Binder variants against a polyketide cyclase

A phenylalanine sits in a loop at the end of an exposed strand of the target, a polyketide cyclase. The strand offers backbone hydrogen bonds and two valine side chains, while a neighbouring helix and loop each contribute arginine.

Target sequence: MEREQLVMFTVVGVSFSPPDVAFDIVVPRDDSTLFKGYLKVLPAVVDTVDFEGGDYDHPGASRTVKLSDGGSFREEIVRYERPGTTAPDAAGHFDYDVTLFTGILSRIVSEGIARWTYAPGSTGRTHIMWTYGYRPLPGRRFLVKRVIGPLWMQYMRRGMAAALTAVAESRPAEVAPPDES

Starting minibinder, 66 residues: VKITINLDPGNIPIWAENSEDDDGTYTLRLFNRDQEELIRISGLTLDEAAAVAELLFDAIEEYRRR

Structure prediction before any mutation:
Amino acid sequence: MEREQLVMFTVVGVSFSPPDVAFDIVVPRDDSTLFKGYLKVLPAVVDTVDFEGGDYDHPGASRTVKLSDGGSFREEIVRYERPGTTAPDAAGHFDYDVTLFTGILSRIVSEGIARWTYAPGSTGRTHIMWTYGYRPLPGRRFLVKRVIGPLWMQYMRRGMAAALTAVAESRPAEVAPPDES
Amino acid sequence: VKITINLDPGNIPIWAENSEDDDGTYTLRLFNRDQEELIRISGLTLDEAAAVAELLFDAIEEYRRR
Repeated sequence: MEREQLVMFTVVGVSFSPPDVAFDIVVPRDDSTLFKGYLKVLPAVVDTVDFEGGDYDHPGASRTVKLSDGGSFREEIVRYERPGTTAPDAAGHFDYDVTLFTGILSRIVSEGIARWTYAPGSTGRTHIMWTYGYRPLPGRRFLVKRVIGPLWMQYMRRGMAAALTAVAESRPAEVAPPDES
Repeated sequence: VKITINLDPGNIPIWAENSEDDDGTYTLRLFNRDQEELIRISGLTLDEAAAVAELLFDAIEEYRRR
């Protein structure tokens, strides 16, 4: 998918956990726990169905995402690399392409891309970069960029916040002293 | 330069956002569990924001072990 025709959005989050921990918590997580909708304008993820190409953990695997407004879209993985797989300090990658929109978005955009990078920082913490691009239908670029875009940015920020909170909560809690009895 | 940040024991940062401002500098923001901003540092380069985030997280981890 050619990027020069896309309207692009980027969010960067930082986790205290190393990249392999963050990746293993966020990437397989049920999307309905991360993407709960925004202002009743952008729908929540309610289900993932119709998996094809085996487990959803390699290029070519695909699935359908169902939304709370009755819409849907198809995701296909184009890059799946756990942190440290290609080299000890290599970033993790989770990239997928988005097609077959139904519902209101099908009248505004034709396809999309999502690109996630899980990179180690200087002390081994994780910097997650999430980039999302939409290809506008003819004549719809201004609508996507100016009207949808600001809402989509908040939707992405909320999804990132949910993901990073989940990573933080996966750490063992500090053991509290037992209550006296 | 010495920076002192006082945190409530039950209200500490658990993640951060690193965002570009209109002037090309970056703002690092640290958030608690309820997505409330606890710490904001502006006027950073991208590399500075990344490095400061690492250092702050190390300090927060040290505090949590107390």

The effect of every edit was inferred from a model's assessment of the predicted interface, so structures and outcomes alike were computed rather than measured. Each design was made from, and compared with, the best one so far, called the reference.

At the start, the binder's first strand paired with the target strand, with A16 and N18 making backbone hydrogen bonds to target V14 and V12. From the binder's helix, F57 lay against target V14, S15, R125 and the loop phenylalanine, F16.

The first design, F31H/A51L, was predicted to bind worse. Neither F31, in the binder's second strand, nor A51, in its helix, had made steady contact with the target, and the variant could not be placed reliably. The contacts did not explain the loss, though a more polar ring or a bulkier helix residue might have disturbed the binder's own fold.

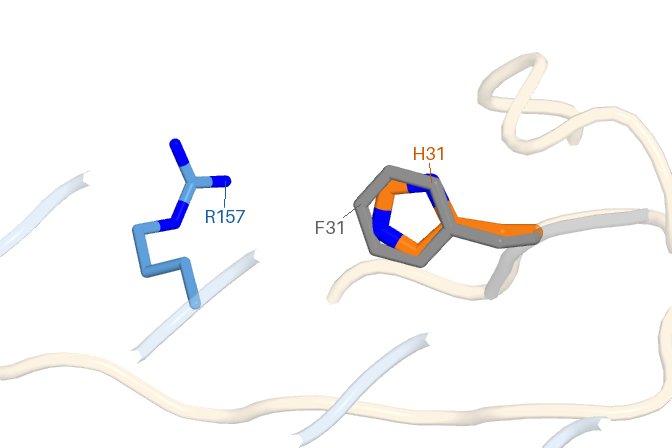
F31H near target R157, with the old side chain gray, the new one orange and the target blue. In every panel, a dashed line is a polar contact in that particular model; the text follows the consensus of the predictions, so the two can differ.

With N18L, in the first strand, predicted affinity was much lower. The asparagine had rested against target V12 while pairing with its backbone, and with leucine the model found no convincing complex. A hydrophobic residue seems a natural partner for valine, so leucine's shape may have been the difficulty.

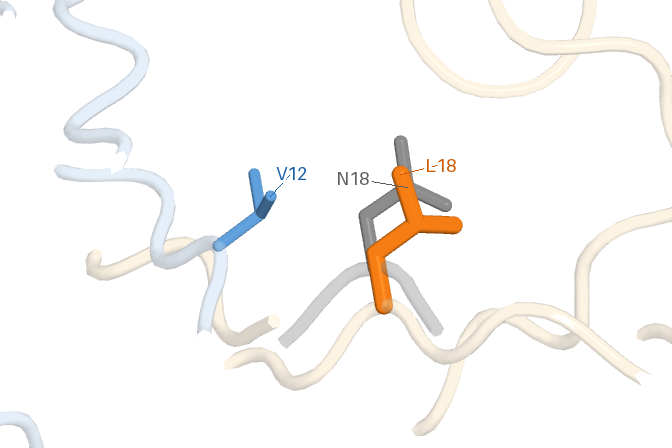
N18L beside target V12.

The helix edits F57E/D58L had a strongly negative predicted effect. They removed both the ring that covered target V14 and F16 and the aspartate that formed a salt bridge with target R125, leaving the binding mode uncertain. Putting a charge on a nonpolar patch and a hydrocarbon beside an arginine could each have been costly.

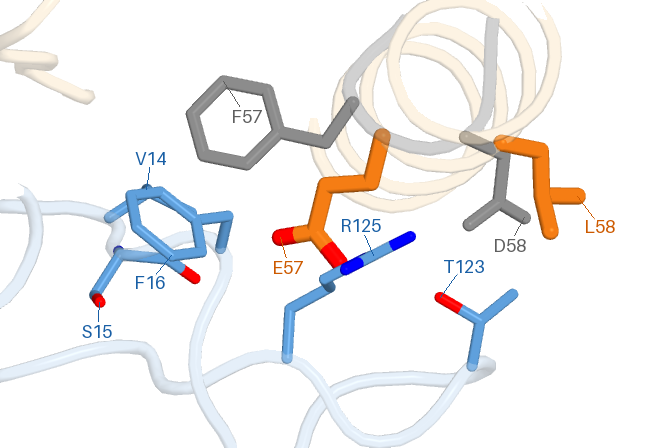
F57E/D58L with target V14, F16 and R125.

E61D, further along the helix, was predicted to diminish binding. Glutamate had formed a salt bridge with target R171, whereas aspartate, one carbon shorter, only grazed target R125. The binder shifted, and its E54 lost a hydrogen bond to the backbone of target T123. Keeping the charge apparently did not make up for the shorter reach.

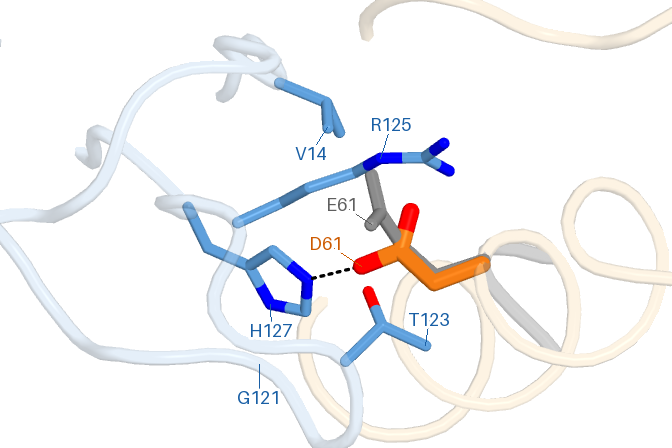
E61D with target T123, R125 and H127.

A16Y/F57I was predicted to bind far worse. Binder A16 and F57 had both touched target V14, one from the strand and one from the helix. Enlarging the first while trimming the second gave no dependable arrangement, and this design alone could not apportion the blame.

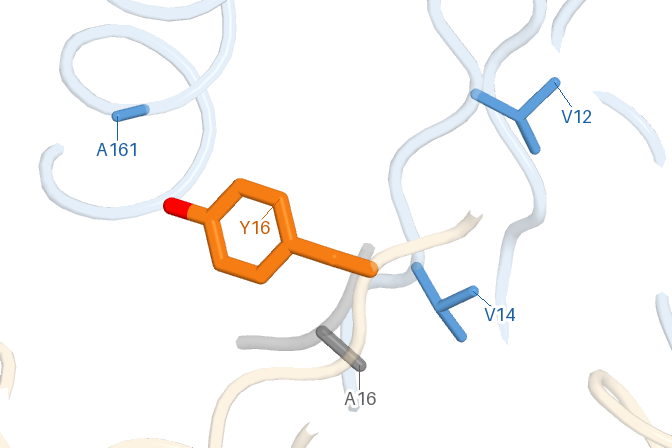
A16Y with target V12, V14 and A161.

Predicted affinity fell steeply for I14S/E61W. In the first strand, I14 had leaned on T165 and A168 of the target helix, while binder E61 had paired with target R171. Serine offers little nonpolar surface and tryptophan no charge, so either edit might explain why the complex became uncertain.

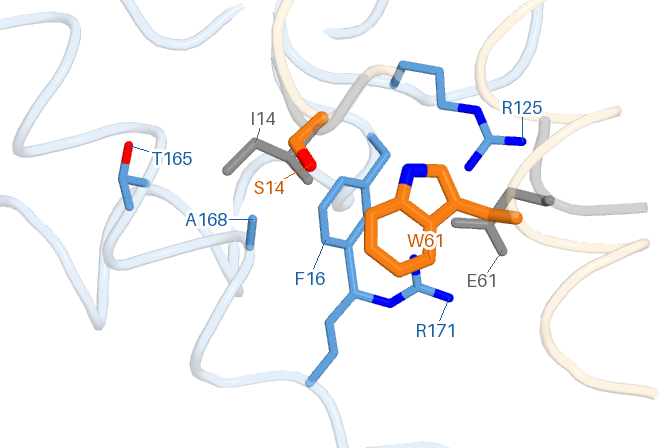
I14S/E61W with target F16, R125, T165, A168 and R171.

Y26W, in the second strand, was predicted to boost binding. The tyrosine had no consistent contact with the target, but tryptophan reached target V12. Its larger ring system probably helped cover this valine beside the paired strands. This design became the reference, and W26 was carried forward.

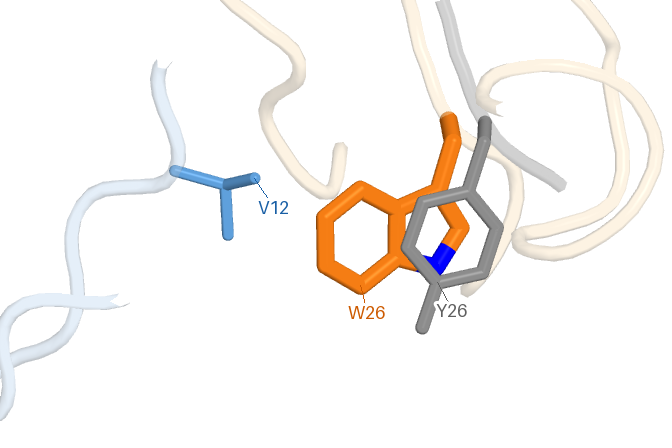
Y26W beside target V12.

For A50F, in the helix, the predicted effect was strongly negative. Alanine had only brushed target H127, whereas phenylalanine pressed against both H127 and V12 of the target. The added contact did not account for the loss, but the ring may have crowded a space that suited a methyl group.

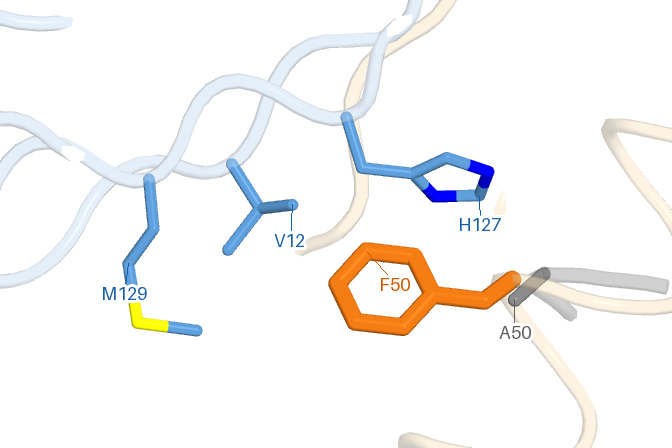
A50F with target V12, H127 and M129.

A16L/N18Q gave a much lower predicted affinity. The edits fell on the two binder residues that paired with target V14 and V12, and the model could no longer position the binder with confidence. Backbone hydrogen bonds need the strands to lie close together, which longer side chains may have hindered.

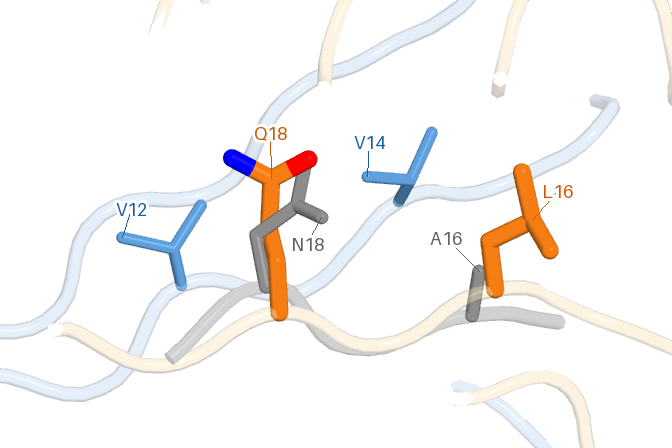
A16L/N18Q opposite target V12 and V14.

On its own, A16H was predicted to bind far worse. Alanine's methyl group had fitted against target V14, next to the backbone pairing, and no reliable complex emerged with histidine. A polar ring was probably too large for that close, nonpolar spot.

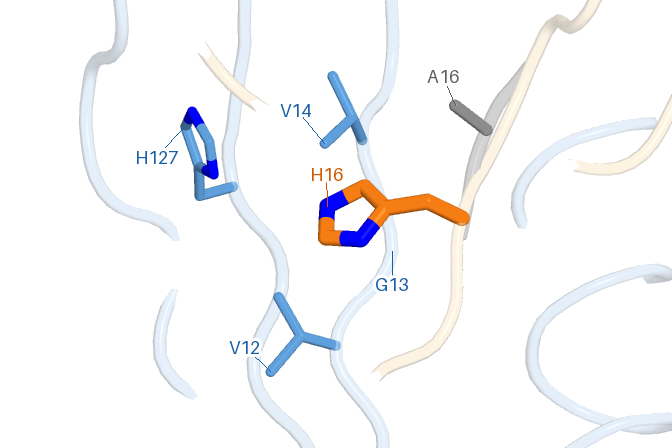
A16H with target V12, G13, V14 and H127.

A16Y, this time with F57 intact, was predicted to diminish binding greatly. Alanine's fit at target V14 again gave way to an uncertain placement, showing that tyrosine needed no accompanying edit to do harm. Together with the histidine and leucine variants, this suggested a size limit at binder position 16.

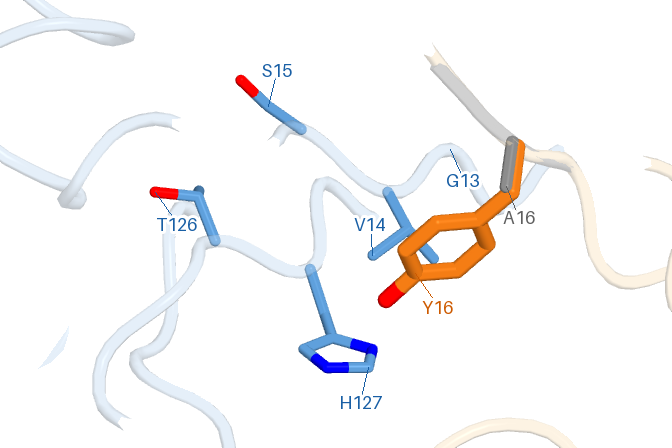
A16Y with target G13, V14, S15 and H127.

F57Y lowered predicted affinity sharply. The phenylalanine had nestled among target V14, S15, F16 and R125, and adding a single hydroxyl left the model unsure of the complex. The hydroxyl may have lacked either room or a hydrogen-bond partner, a common hazard when a seemingly conservative edit falls in a tightly packed place.

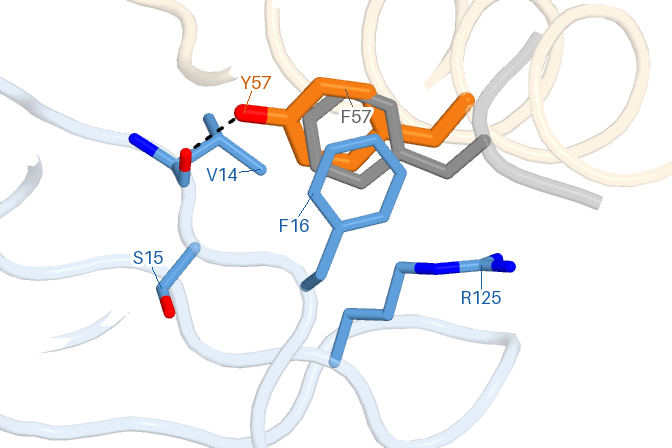
F57Y among target V14, S15, F16 and R125.

The strand edits E17Y/N18I were predicted to bind much worse than the reference. Binder E17 had lain along target R157 and formed a salt bridge with it, while N18 had faced target V12. The variant had no trustworthy placement. Loss of the charge pair was a plausible cause, although the two edits were not separated here.

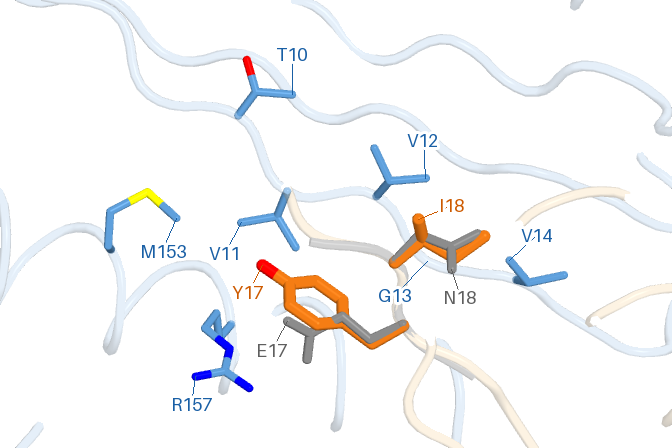
E17Y/N18I with target V12, M153 and R157.

The predicted effect of E17D was negative. Aspartate kept the salt bridge with target R157 but lost glutamate's packing against it, and elsewhere binder I60 lost contact with target F16. Glutamate's extra methylene therefore seemed useful in addition to its charge.

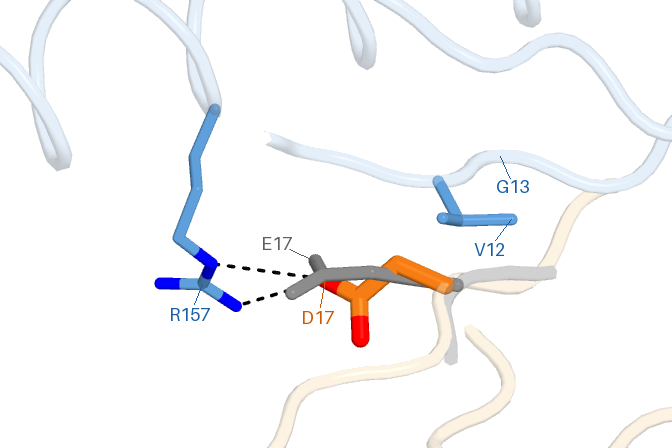
E17D with target V12, G13 and R157.

I12P/W15G was predicted to bind better. Binder position 12, in a loop, had no steady target contact before or after. In the first strand, W15 had lain against target A161 and L164 and hydrogen-bonded to T165, whereas glycine only skimmed target V14 and F16.

Other contacts rearranged. Binder I14 gained target L164, E17 gained V11 and S19 gained R157, while binder N18 lost its packing with target V12 and E54 lost its contact with G121 and its bond to the T123 backbone. Removing the bulky ring may have let the strand settle differently, or proline may have stiffened the loop leading into it. Both edits passed into the new reference.

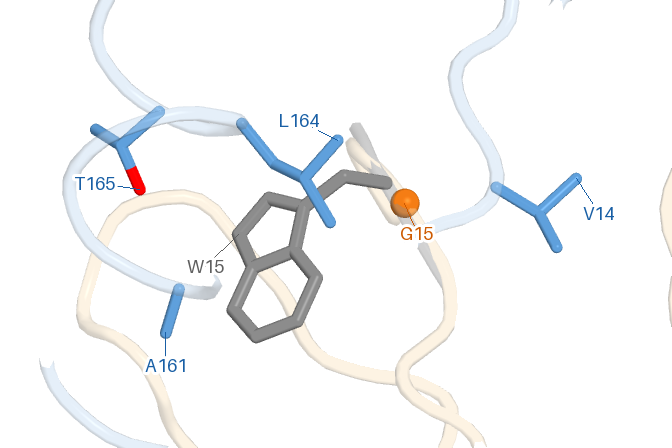
W15G with target V14, A161, L164 and T165.

With N18I alone, predicted affinity was higher. In this reference the asparagine supplied only backbone pairing with target V12. Isoleucine kept that and added side-chain packing on the valine, although binder W26 lost its own contact there. Isoleucine branches close to the backbone and favors strands more than leucine does, which might explain the contrast with N18L, but the surrounding sequence had also changed. I18 was kept.

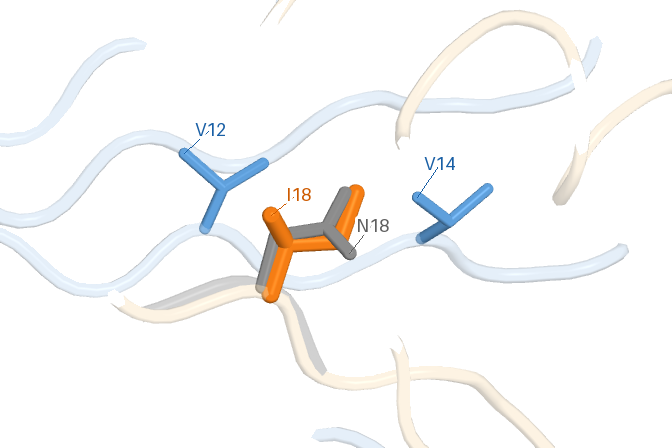
N18I beside target V12 and V14.

I14A/S19G, which shortened two side chains in the first strand, had a positive predicted effect. I14 had packed against target L164, T165 and A168, and S19 against target R157, but their replacements touched these only lightly. Binder P13 now met target F16, and E54 gained a hydrogen bond involving the backbone with target R125. Against that, binder A16 and E17 lost packing with target V14 and V11, and binder R40 came near the like-charged target R157. Less bulk facing the target helix may have improved the overall seating. The pair entered the reference together.

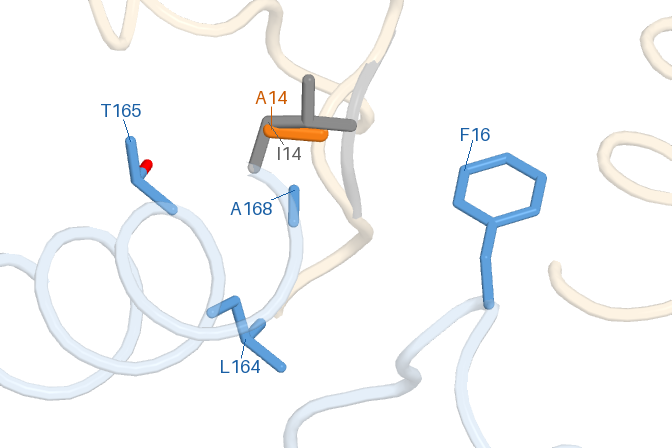
I14A with target F16, L164, T165 and A168.

G15D/L46A was predicted to diminish binding severely. Binder G15 had sat just within reach of target V14 and F16, and L46, in the helix, had covered target V12. The model could not settle on a complex. Placing a charge in nonpolar surroundings, uncovering the valine, or both could have been responsible.

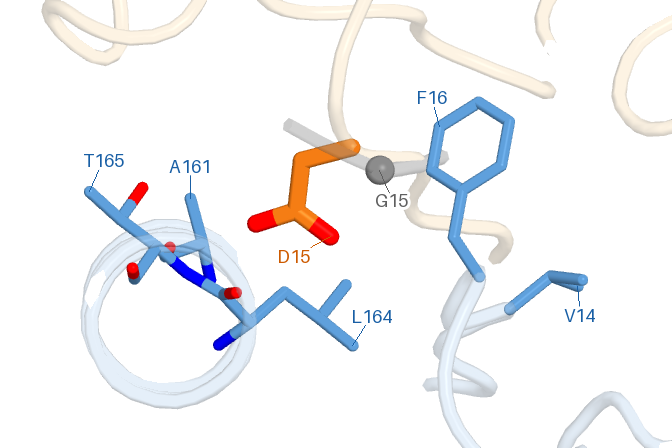
G15D with target V14, F16, A161, L164 and T165.

The best design overall was thus I12P/I14A/W15G/N18I/S19G/Y26W, which had a confidently modelled interface and a far higher predicted affinity than the start.

Final sequence: VKITINLDPGNPPAGAEIGEDDDGTWTLRLFNRDQEELIRISGLTLDEAAAVAELLFDAIEEYRRR

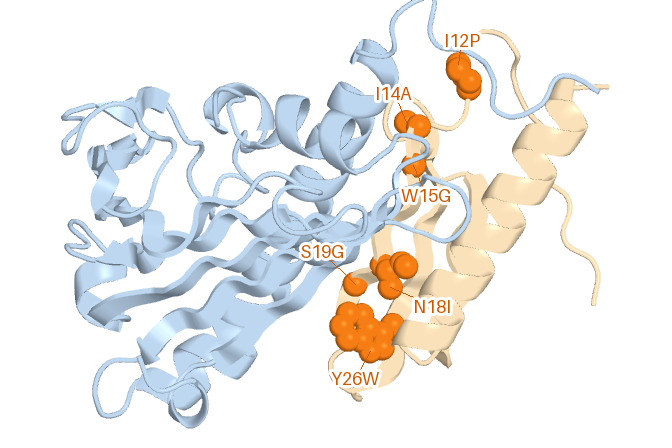
The final complex, with the target pale blue, the binder pale orange and the side chains that differ from the start as orange spheres.

Against this target, the predictions favored a binder strand that paired with the exposed target strand, with binder A16, I18 and E20 bonding to the backbones of target V14, V12 and T10. Position 16 did best as alanine, and isoleucine suited position 18 in the later background. Small residues at binder positions 14, 15 and 19 and proline at 12 were favored as pairs of edits, so their individual contributions remained unknown.

Around that strand, the favored design gave nonpolar target residues nonpolar cover. Binder I18 and L46 met target V12, A53 and F57 met V14, and P13, F57 and I60 met F16. Binder F31 lay against target A161 and L164, and W26 ended up against target T10. Acidic binder residues answered the arginines, with E17 at target R157 and E54, D58 and E61 around target R125, and glutamate was preferred over aspartate at both 17 and 61.

The predictions argued against bulk at binder positions 16 and 50, leucine at 18, and even an added hydroxyl on F57. They favored a compact strand flanked by closely fitted hydrophobic side chains, with acids long enough to lie against the target's arginines.